Editing an antibody Fv against UniProt Q10081

The target is the protein with UniProt accession Q10081: MSNLEFVYKYFNSLDVKELYDIYLLRTNVFVVEQKCAYPEVDEIDLKCGHLMLRNANGKLVAYARLIPEQQQTVRIGRVVVDPDERKNGYGRKLMLQALETSKQEFSSSKTFVLSSQEYAQPLYRSVGFKKCSDAYLEDGIPHVEMRLEL

The starting antibody Fv is: VH: QVQLVQSGAEVKKPGSSVKVSCKASGYTFTDYYMHWVRQAPGQGLEWIGAIDPSDSYTDYNQKFKGRATITADKSTSTAYMELSSLRSEDTAVYYCARDYEDTYYVAFDYWGQGTLVTVSS VL: QIQLTQSPSSLSASVGDRVTITCSASQSISYMYWYQQKPGKAPKAWIYGASSLESGVPSRFSGSGSGTDYTLTISSLQPEDFATYYCQQYSSYPLTFGGGTKVEIK

Numbering is sequential along each chain, and residues without a chain label are the target's. The site combines a nonpolar patch (V79, V81, Y119, A120, P122, L123), a basic loop (R86 to G89), a second basic cluster (R125, K130, K131) and a polar stretch at E33 and Q34. Every structure and outcome here is computed, and none comes from an experiment.

1. The mutant combines heavy-chain D52Y, Y57D and Y105D with light-chain S55E. In that order, the old residues form a salt bridge with R125, rest against R125, lie along R86 and K87, and graze K87. Computed binding goes down, so the starting design stays. The model cannot place this mutant reliably; losing the R125 contacts is one possible cause.

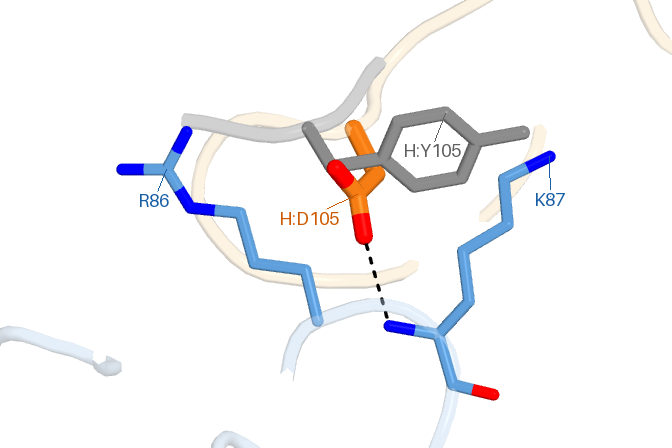
Heavy-chain Y105D beside R86 and K87, with the old side chain gray, the new one orange and target residues blue. In every panel, a dashed line is a polar contact in that particular model; some don't hold up in repeat predictions, and the text doesn't count them.

2. The edits are heavy-chain D99E, Y100W, Y104W, Y105M and A107P, all in CDR-H3. Beforehand, heavy-chain D99 brushes P122, heavy-chain Y100 contacts K87 and G89, heavy-chain Y104 meets V29, F30, Q34 and Y119, and heavy-chain Y105 lies along R86 and K87. The alanine has no lasting contact. The mutant is predicted to bind better and is kept. Heavy-chain W104 now sits against V79, Y119, A120, L123 and Y124, the methionine touches R86 and Y119, and heavy-chain W100 loses contact. Covering the nonpolar patch may explain the gain, though no edit is isolated.

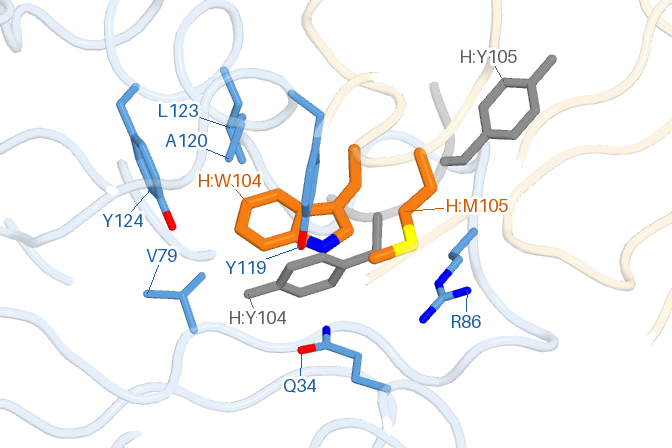
Heavy-chain Y104W and Y105M near V79, R86, Y119 and L123, with the old binder overlaid on the new pose.

3. Heavy-chain T103E and W104Y replace a threonine touching K87 and the tryptophan on the nonpolar patch. Computed binding goes up, and both edits carry forward. The glutamate hydrogen-bonds to the target backbone at Y90 and G91. The tyrosine bonds to the V81 backbone while covering V81, Y119, A120 and L123. Adding hydrogen bonds while retaining aromatic packing probably helps.

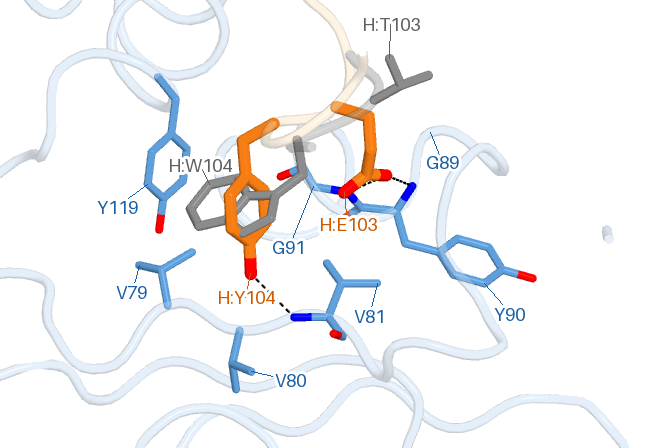
Heavy-chain W104Y and T103E among V81, Y90, G91 and Y119.

4. Next come heavy-chain A50E, D102E and E103L with light-chain S91T. The old alanine has no stable contact, the aspartate pairs with R92, the glutamate bonds to Y90 and G91, and the serine grazes Q117, E118 and P142. The mutant is slightly superior by the score and is kept. In a shifted pose, heavy-chain E50 pairs with R125, heavy-chain E102 reaches K87 and G89, the leucine covers A120 and L123, and the threonine meets P142. Heavy-chain D52 and D55 lose their salt bridges to R125, which may limit the gain.

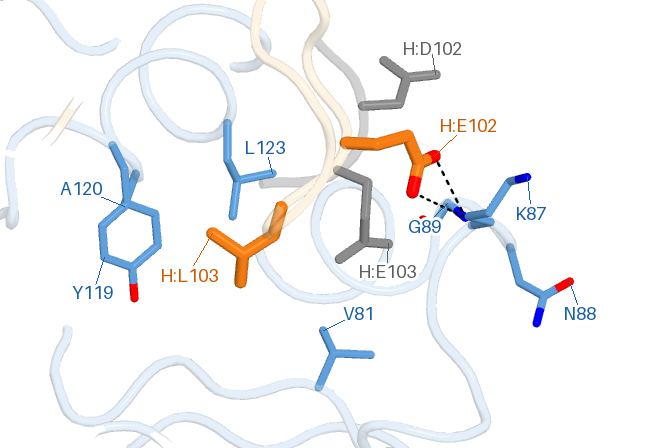
Heavy-chain E103L and D102E near K87, G89, A120 and L123.

5. Heavy-chain W100G and L103F come with light-chain S28Y. The tryptophan only skims P122, the leucine covers A120 and L123, and the serine has no regular partner. This mutant is predicted to bind more tightly and becomes the best design so far. The phenylalanine extends that coverage to V79 and V81, while the tyrosine bonds to the Q34 backbone and touches C36 and I141. Either ring could help by burying more surface.

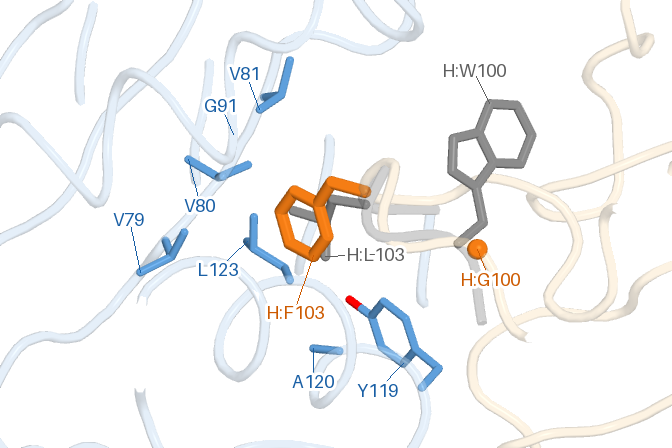
Heavy-chain L103F and W100G with V79, V81, A120 and L123.

6. Heavy-chain Y33W changes a ring lying against R125, and light-chain S30T changes a serine that bonds to Q117 and touches Y119. Computed binding probably goes down, and neither edit is kept. Both new residues retain those partners, and the threonine adds Q34. Contacts lost elsewhere with K87, K130 and K131 might be responsible, although others form.

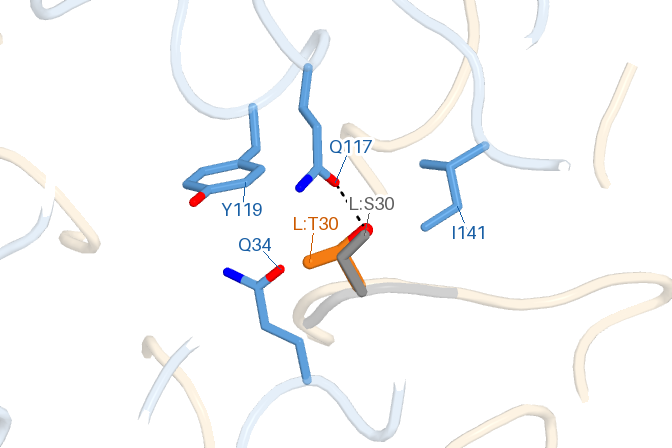
Light-chain S30T with Q34, Q117, Y119 and I141.

7. Heavy-chain Y57S replaces a tyrosine hydrogen-bonded to K131, and light-chain S52E replaces a serine with no lasting contact. Computed binding is about unchanged, so the best design so far stands. The K131 bond disappears and the glutamate merely grazes P83, suggesting that neither position contributes much.

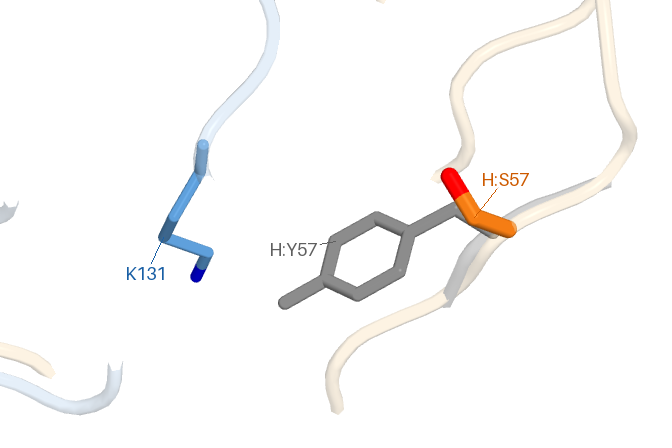
Heavy-chain Y57S beside K131.

8. Heavy-chain Y33Q alone replaces the ring against R125. The mutant is predicted to bind far more weakly and is dropped. Glutamine still touches R125 and even hydrogen-bonds to it, but nearby salt bridges rearrange, and CDR-H3 loses contacts with V81, K87 and R125. A flat aromatic face against arginine seems to offer something a hydrogen bond cannot replace.

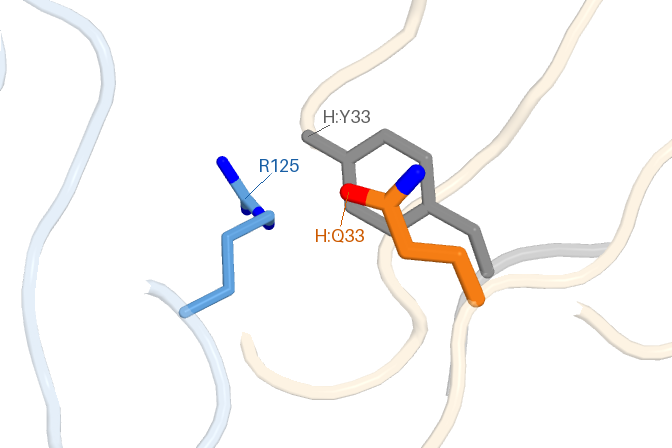
Heavy-chain Y33Q beside R125.

9. Heavy-chain E101Y changes a glutamate resting on P122 and S126. The edit is predicted to stabilize the complex slightly and is kept. Tyrosine holds both contacts and adds R92, probably because its ring offers a broader packing surface.

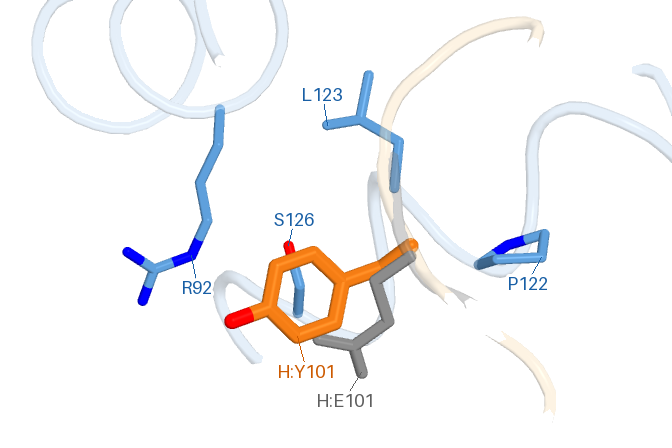
Heavy-chain E101Y with R92, P122, L123 and S126.

10. Heavy-chain Y101D replaces that ring on R92, P122 and S126, while light-chain S30V replaces the serine at Q117 and Y119. The mutant is predicted to bind worse and is set aside. Aspartate reaches only S126. Valine touches Q34, Y119 and I141, but its side chain cannot hydrogen-bond to Q117. Either loss could matter.

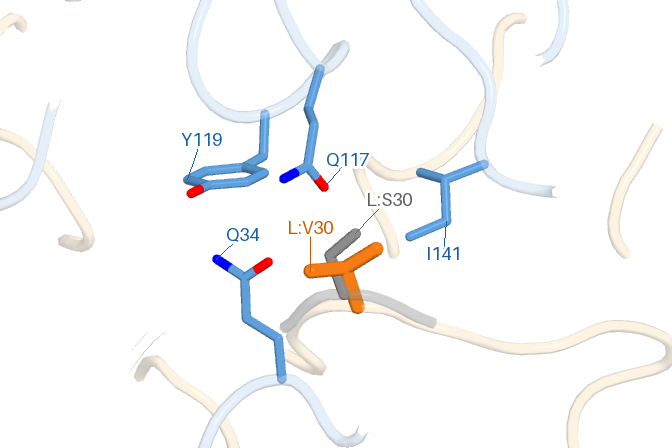
Light-chain S30V with Q34, Q117, Y119 and I141.

11. Heavy-chain Y57S and light-chain S30T now come together, altering the residues bonded to K131 and Q117, respectively. Computed binding stays about level, and neither is adopted. The new serine bonds to K130 instead, and the threonine preserves the Q117 bond, so the exchange looks roughly even.

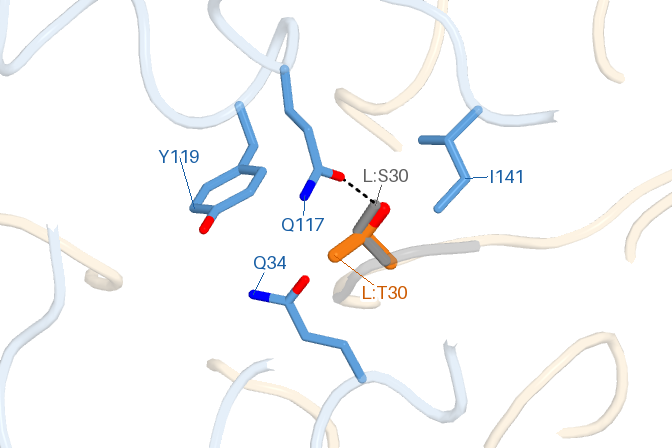
Light-chain S30T near Q34, Q117, Y119 and I141.

12. Light-chain S30T appears alone, at the serine contacting Q117 and Y119. The mutant is about equal by the score, and serine stays. Threonine keeps both contacts and adds Q34 to no evident benefit. Either small hydroxyl side chain appears to suit this spot.

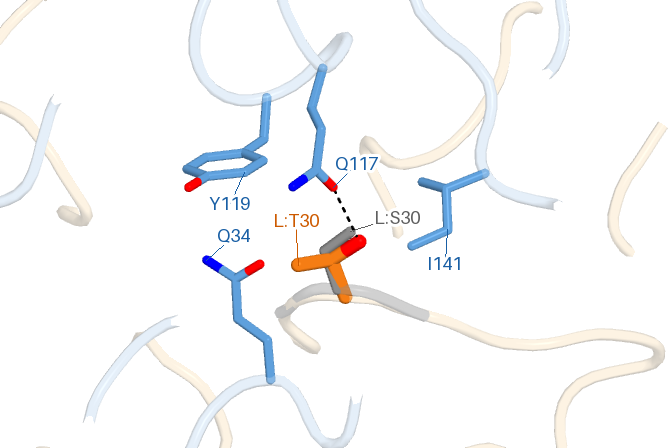
The single edit light-chain S30T among Q34, Q117, Y119 and I141.

13. Heavy-chain D31S and Y33W replace an aspartate with no stable contact and a tyrosine that now both touches and hydrogen-bonds to R125. The pair is predicted to destabilize the complex and is dropped. Tryptophan stays against R125 without the hydrogen bond, and the serine finds no partner. Contacts lost elsewhere with K87, R92 and K131 may contribute.

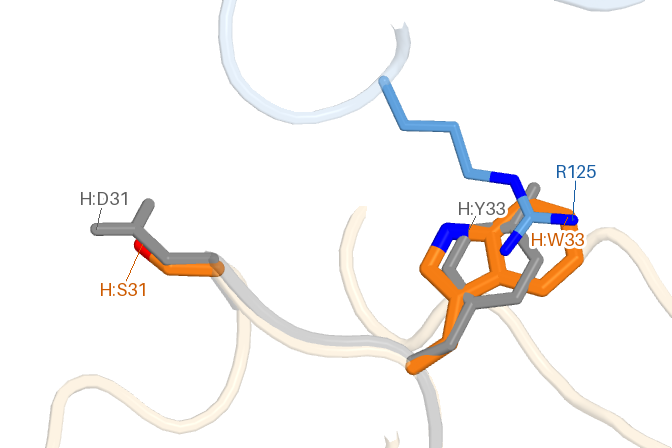
Heavy-chain Y33W and D31S with R125.

14. Heavy-chain Y33W and M105D replace the same tyrosine at R125 and a methionine lying against K87. Computed binding goes up slightly, and both edits are kept. Tryptophan stays on R125, while aspartate forms a salt bridge with K87, which also gains bonds from heavy-chain E102 and light-chain E54. Charge pairing is the likelier cause, since the other mutants with this tryptophan show no gain, but neither edit is isolated. The same aspartate appears in mutant 1, with different companion edits and a different CDR-H3, so its value may depend on context.

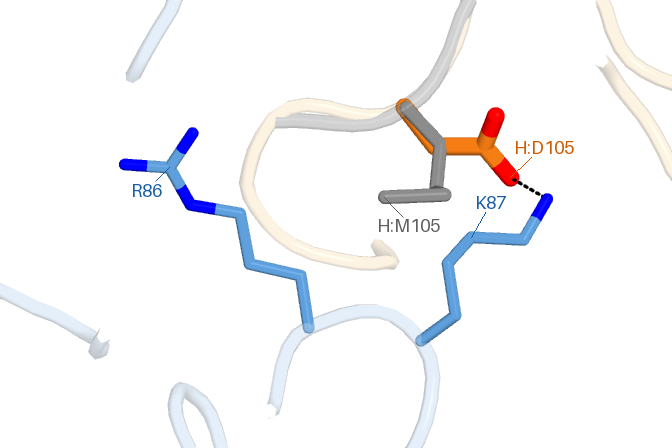
Heavy-chain M105D beside R86 and K87.

Mutant 14 is the best design overall, accumulating the changes from mutants 2, 3, 4, 5 and 9. It is predicted to bind far better than the start, with a confidently modelled interface.

Its sequence is: VH: QVQLVQSGAEVKKPGSSVKVSCKASGYTFTDYWMHWVRQAPGQGLEWIGEIDPSDSYTDYNQKFKGRATITADKSTSTAYMELSSLRSEDTAVYYCAREGYEFYDVPFDYWGQGTLVTVSS VL: QIQLTQSPSSLSASVGDRVTITCSASQYISYMYWYQQKPGKAPKAWIYGASSLESGVPSRFSGSGSGTDYTLTISSLQPEDFATYYCQQYTSYPLTFGGGTKVEIK

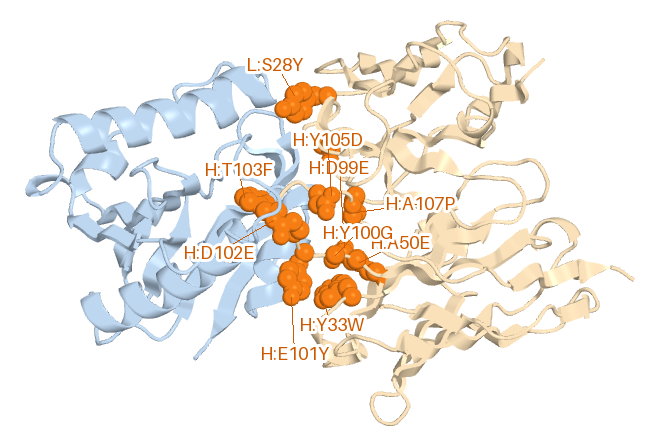
The whole final complex, with the target pale blue, the binder pale orange and side chains that differ from the start as orange spheres.

For this target, the predictions favor aromatic CDR-H3 side chains on and around the nonpolar patch: heavy-chain F103 across V79, V81, A120 and L123, heavy-chain Y104 at V81 and Y119, and heavy-chain Y101 at P122. They also favor acids facing the basic residues, although that evidence comes from combined edits. Heavy-chain E50 and E99 pair with R125, heavy-chain D52 and D55 with K130, and heavy-chain D105 and light-chain E54 with K87.

The favored designs keep an aromatic ring at heavy-chain position 33 against R125, a small hydroxyl side chain at light-chain position 30 for Q117, and light-chain Y28 and Y31 at Q34. The predictions argue most strongly against trading the ring at heavy-chain position 33 for glutamine. More tentatively, they discourage an acid at heavy-chain position 101 and losing the hydroxyl at light-chain position 30.